# Reading a nanobody interface through its substitutions

The starting design is a 119-residue nanobody (VHH) modelled against 7-cyano-7-deazaguanine synthase from *Hahella chejuensis*, which it meets with both its CDR loops and its framework.

Target sequence: MNQSDTSLIPNRAVAIFSGGMDSFTLLNELVQEGKEVFALSFNYGQRHSKELECARQVCESLNIAHKIIDITAINSLLAGSSLTDDIQVPEGHYEEENMKSTVVPNRNMILLSLAIGYAVSLKAEAVYYGAHGGDHAIYPDCRPAFVEIMSEASKLANYEPVEVRAPYLYETKIEILRRGLALGLDYGQTWTCYNGREKACGKCGSCVERLEAFDKNDATDPLAYESVCTG

Starting binder: EVQLVESGGGLVQAGGSLRLSCAASGFTFSRNFMGWYRQAPGKQRVVVASITANGKTFYANSVKGRFTISRDNAKNTVYLQMNSLKPEDTAVYYCARIGGIRDPGRNSWGQGTQVTVSS

Numbering is sequential along each chain, with no antibody scheme. In the binder's CDR3, I101 rests against target E29, L30, E33 and P167, the G99 backbone hydrogen-bonds to target R179, and R106 forms salt bridges with target E29 and E171. Binder F33, S50, F58 and I98 cover target L181 to L183, while the framework reaches target R178 and D218.

All structures and effects on binding here are computed predictions, and none has been measured.

## 1. F33W and G100K

Consider F33W with G100K, which is predicted to worsen binding greatly. In the parent, CDR1 residue F33 lies against target Q32 and L183, and G100 only grazes target E29, E33 and R179. The variant has no reliable pose. A lysine near two glutamates looks attractive, but target R179 could repel it, and either larger side chain might crowd the site.

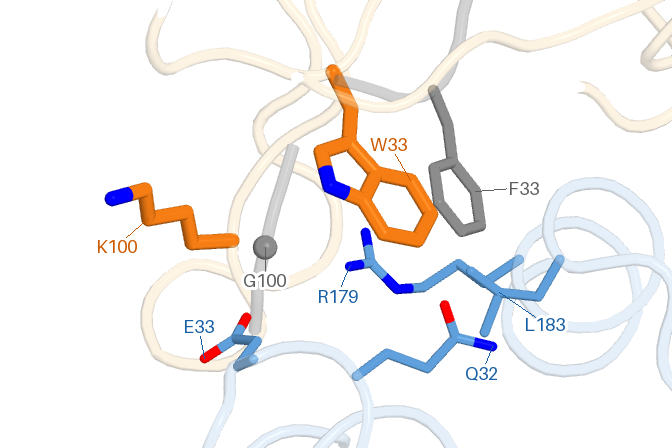
F33W and G100K near target Q32, E33, R179 and L183, with old side chains gray, new ones orange and target residues blue. Each close-up shows one of several predicted models, with close polar atoms joined by dashes; the text goes by what most predictions agree on, which may be fewer bonds.

## 2. F33T and G100Y

The predicted change in binding for F33T with G100Y is an increase, and this becomes the parent. The smaller T33 keeps target L183 but gives up Q32, while Y100 lays its ring against target E33. Binder I101 trades target L30 for Y168, and binder R106 loses its salt bridge to target E29. The tyrosine contact plausibly helps, though the two substitutions cannot be separated.

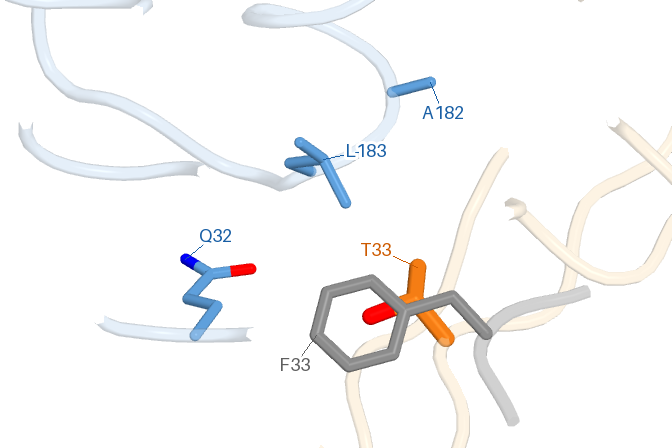
F33T beside target Q32, A182 and L183.

## 3. N54L and I101L

In the N54L, I101L variant, the modelled interaction is strengthened, and both are carried forward. Position 54 in CDR2 makes no consistent contact before or after. L101 keeps target E29, P167 and Y168 and the backbone hydrogen bond to E33, but stops packing against E33. Binder I98 picks up target A182. These small changes do not clearly explain the gain.

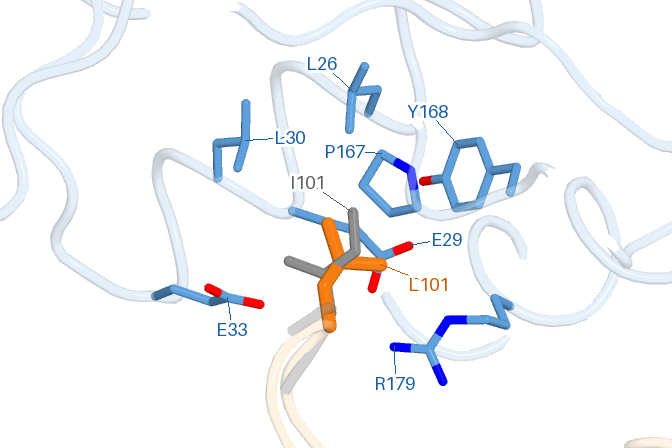
I101L among target E29, L30, E33, P167 and Y168.

## 4. G99I and Y100S

Take G99I with Y100S, which is expected to weaken binding sharply. The parent's G99 backbone bonds to target R179 and its Y100 leans on target E33, whereas the variant cannot be placed with confidence. A branched side chain may disturb a backbone shape that glycine allows, and serine offers much less surface than tyrosine.

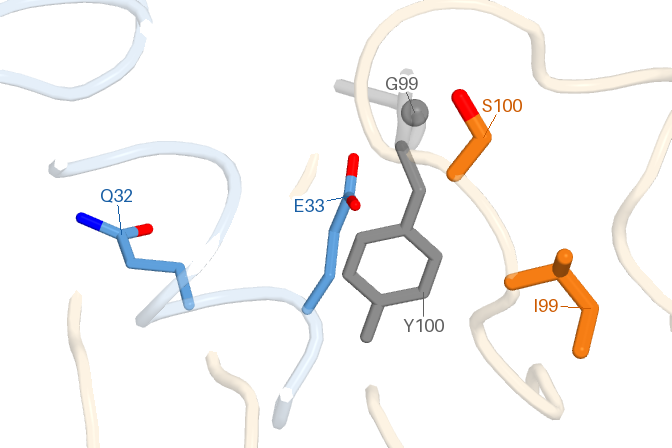
G99I and Y100S with target Q32 and E33.

## 5. T33F and Y100G

For T33F with Y100G, the computed change in binding is a large decrease. F33 regains target Q32, but G100 barely reaches target E33, and binder N107 loses its hydrogen bond to target R179. This reverses variant 2 and supports the value of that pair, again without isolating either member.

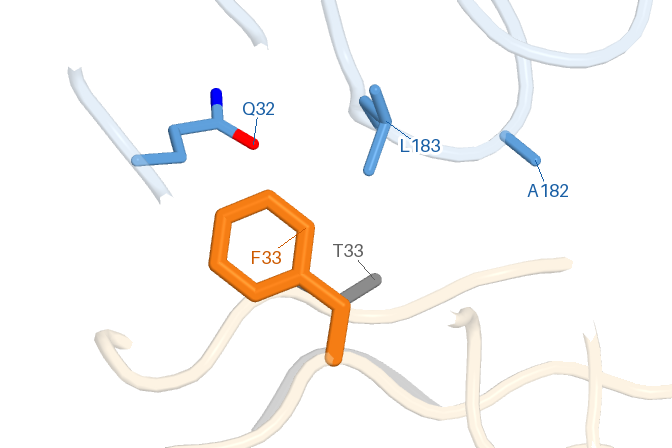
T33F beside target Q32, A182 and L183.

## 6. F58K and L101I

In the F58K, L101I variant, the predicted interaction is much weaker. The parent's F58, in CDR2, sits against target L181 and A219, and its L101 against target E29, P167 and Y168. No dependable pose remains. Earlier parents accommodated I101, so suspicion falls on putting a charged lysine against a nonpolar patch.

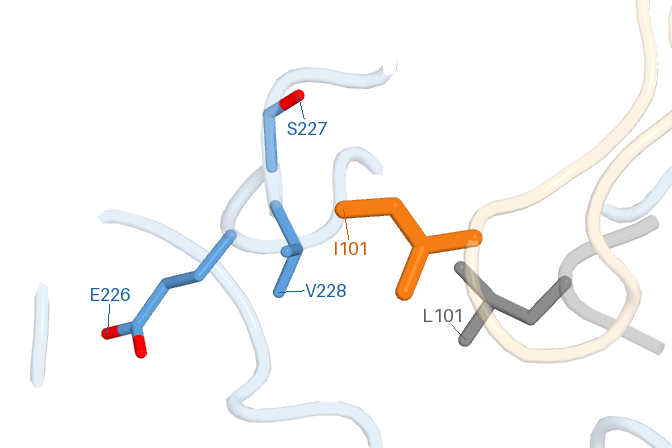
L101I with target E226, S227 and V228, the parent overlaid on the variant's pose.

## 7. F58N and L101I

Consider F58N with L101I, which is predicted to worsen binding severely. Again there is no trustworthy pose. Asparagine is neutral, so charge at 58 cannot explain both results. Losing the ring that covers target L181 and A219 could, although the shared L101I may also contribute.

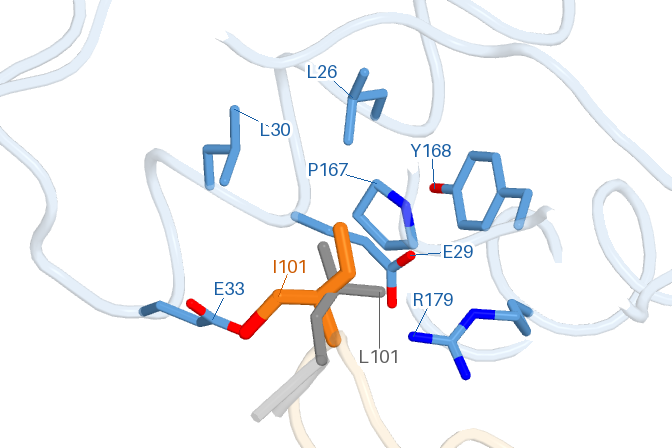
L101I among target E29, L30, E33, P167 and Y168.

## 8. T33L and I98Y

The modelled change in binding for T33L with I98Y is a large increase, making this the parent. Where I98 touched target A182 and L183, Y98 keeps both, adds target R179 and hydrogen-bonds to target E29. Tyrosine suits this mixed surface, with a ring for packing and a hydroxyl for the carboxylate. L33 only brushes target A182 and L183, so Y98 looks the likelier contributor, though it is not tested alone.

The framework adjusts too. Binder R38 gains a salt bridge to target D218, R45 a backbone hydrogen bond to target R178, and V46 a contact with target N217. Binder F58 leaves target L181 and A219, and K56 loses its bond to target G184.

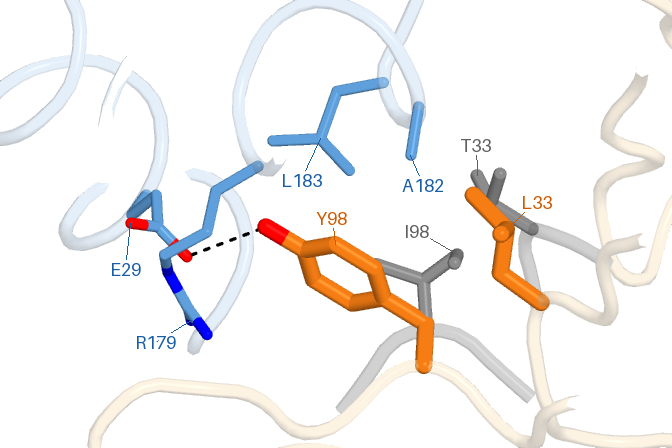
T33L and I98Y with target E29, R179, A182 and L183.

## 9. Y98I and R102Y

In the Y98I, R102Y variant, the computed interaction is greatly weakened. Isoleucine lacks the hydroxyl that Y98 offers target E29, and the second substitution replaces an arginine that packs and hydrogen-bonds with target E33. With no credible pose to inspect, either loss could be responsible.

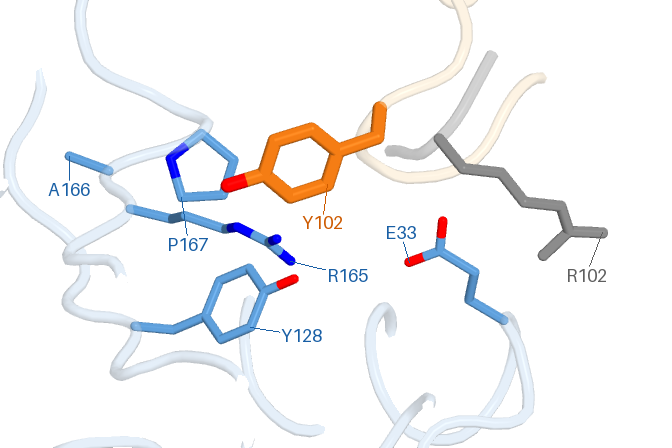
R102Y with target E33, Y128, R165, A166 and P167.

## 10. L33W and L101K

Take L33W with L101K, which is expected to make binding far worse. The binder adopts a different pose, with W33 on target T220 and P222, and K101 at target L211, Y225 and S227. The parent's L101 nestles against target L30, P167 and Y168, where burying a charge is probably costly despite the nearby glutamates. The bulk of tryptophan may add to the problem.

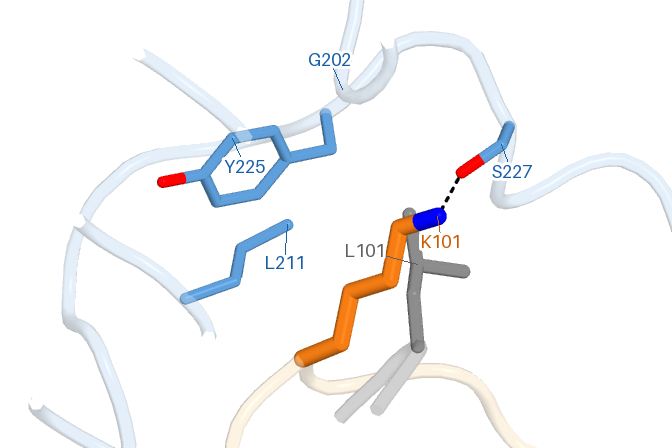
L101K with target G202, L211, Y225 and S227, the parent overlaid on the variant's pose.

## 11. F58N and Y98I

For F58N with Y98I, the predicted change in binding is a steep decrease. In this parent F58 rests on target L183 and G184, next to the stretch that Y98 covers. The variant has no reliable placement, perhaps because it strips two rings from one patch.

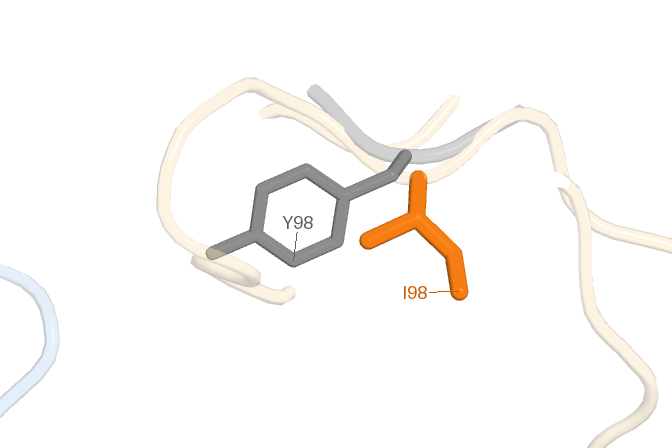
Y98I, with the parent overlaid on the variant's pose.

## 12. D103S and R106L

In the D103S, R106L variant, the modelled interaction is weakened. Position 103 has no steady contact either way. R106 had a salt bridge to target E171 and a hydrogen bond to the target P167 backbone, while L106 merely lies against target E171 and R179. Those polar bonds seem to outweigh any relief from removing a positive charge near R179.

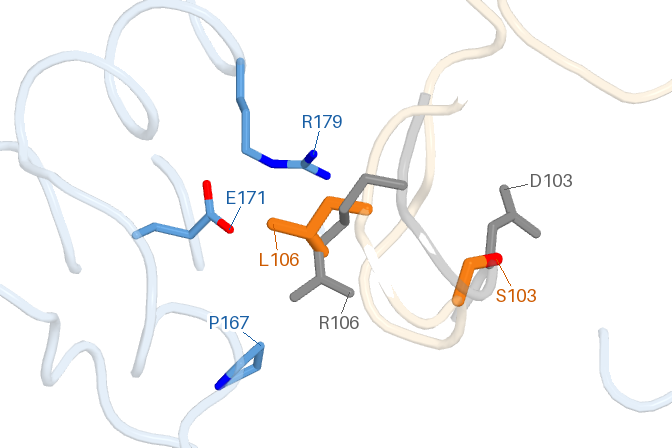
D103S and R106L with target P167, E171 and R179.

## 13. F58S and R106Y

Consider F58S with R106Y, which is predicted to worsen binding. S58 only skims target L181 and G184, and Y106 hardly meets target E171 and R179, so both ring packing and a salt bridge are lost. A pose survives, which shows that this parent can still be docked without F58.

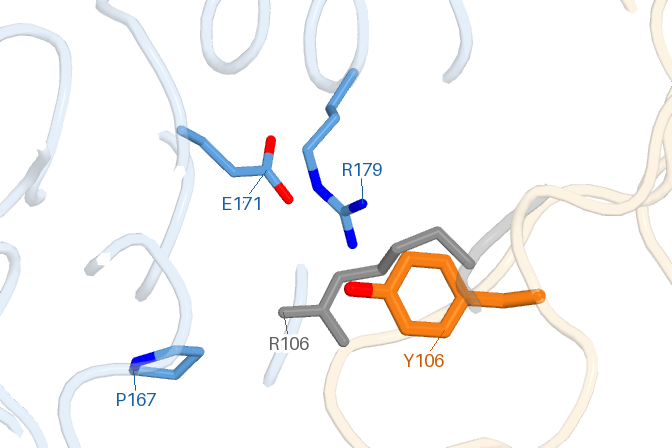
R106Y with target P167, E171 and R179.

## 14. F58K and Y98I

The computed change in binding for F58K with Y98I is a large decrease. As in variant 11, the two rings around target L183 are gone and no convincing pose emerges. Lysine and asparagine fare alike, suggesting that what is removed matters more than what replaces it.

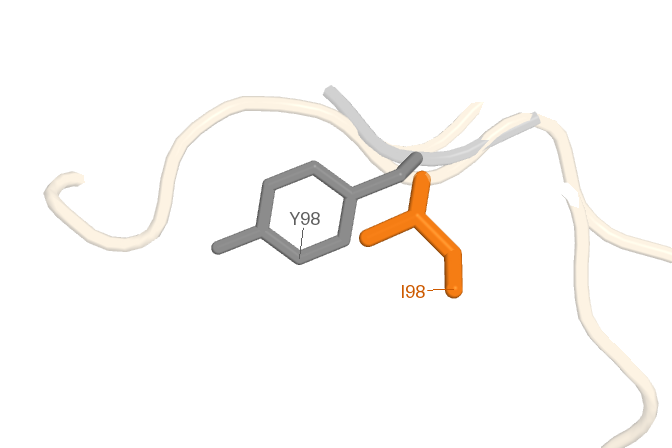
Y98I, with the parent superimposed on the variant's pose.

## 15. Y100N and R102N

In the Y100N, R102N variant, the predicted interaction is far weaker. Both parent residues press on target E33, and R102 also hydrogen-bonds to it, but the shorter asparagines scarcely reach it. The pose shifts, and the framework contacts gained in variant 8 disappear. The hold on E33 may therefore help orient the whole nanobody.

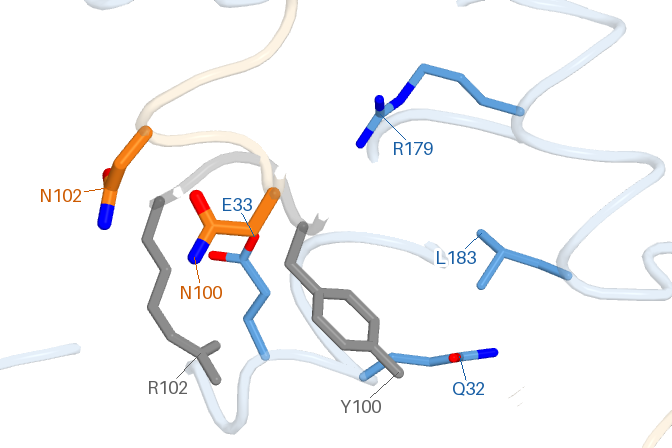
Y100N and R102N with target Q32, E33, R179 and L183.

## 16. Y98I and G99F

Take Y98I with G99F, which is expected to weaken binding greatly. Both parent residues engage target R179, and the variant has no dependable pose. Bulk at 99 may distort the loop, as suspected in variant 4, but losing Y98 could be enough by itself.

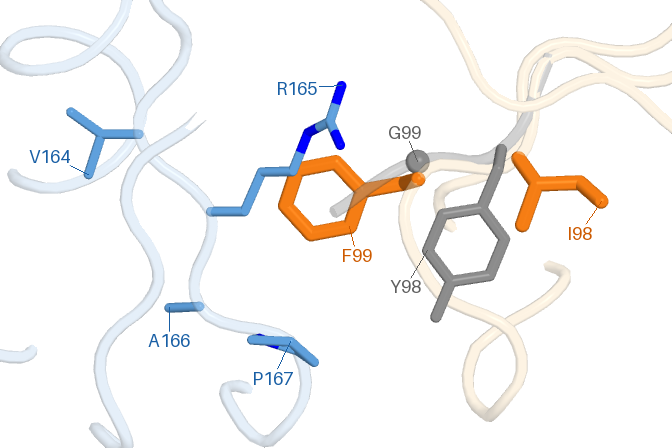
Y98I and G99F with target V164 to P167, the parent overlaid on the variant's pose.

## What this target wants from a binder

The best design is variant 8, with a confidently modelled interface and predicted binding far better than the start. Relative to the start, it carries F33L, N54L, I98Y, G100Y and I101L.

Final binder: EVQLVESGGGLVQAGGSLRLSCAASGFTFSRNLMGWYRQAPGKQRVVVASITALGKTFYANSVKGRFTISRDNAKNTVYLQMNSLKPEDTAVYYCARYGYLRDPGRNSWGQGTQVTVSS

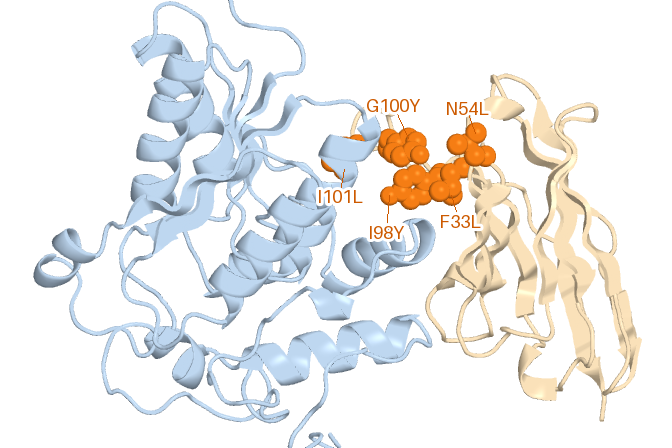
The final complex, with the target pale blue, the binder pale orange and side chains that differ from the start as orange spheres.

The predictions favor an interface led by CDR3. Tyrosine at 98 spans target E29 and the R179, A182 and L183 surface, while glycine at 99 offers its backbone to target R179. Leucine at 101 fills the patch at target L30, P167 and Y168. Binder Y100 and R102 hold target E33, and arginine at 106 pairs with target E171.

Outside CDR3, they favor phenylalanine at 58 over target L183 and G184, serine at 50 bonded to target A182, and framework contacts with target R178, N217 and D218. Binder L33 and L54 make little or no direct contact.

They disfavor bulk at 99, tryptophan at 33, lysine at 101, polar replacements at 58, small residues at 100, and giving up Y98, R102 or R106. Every substitution was tried in a pair, so each single-position preference remains an inference.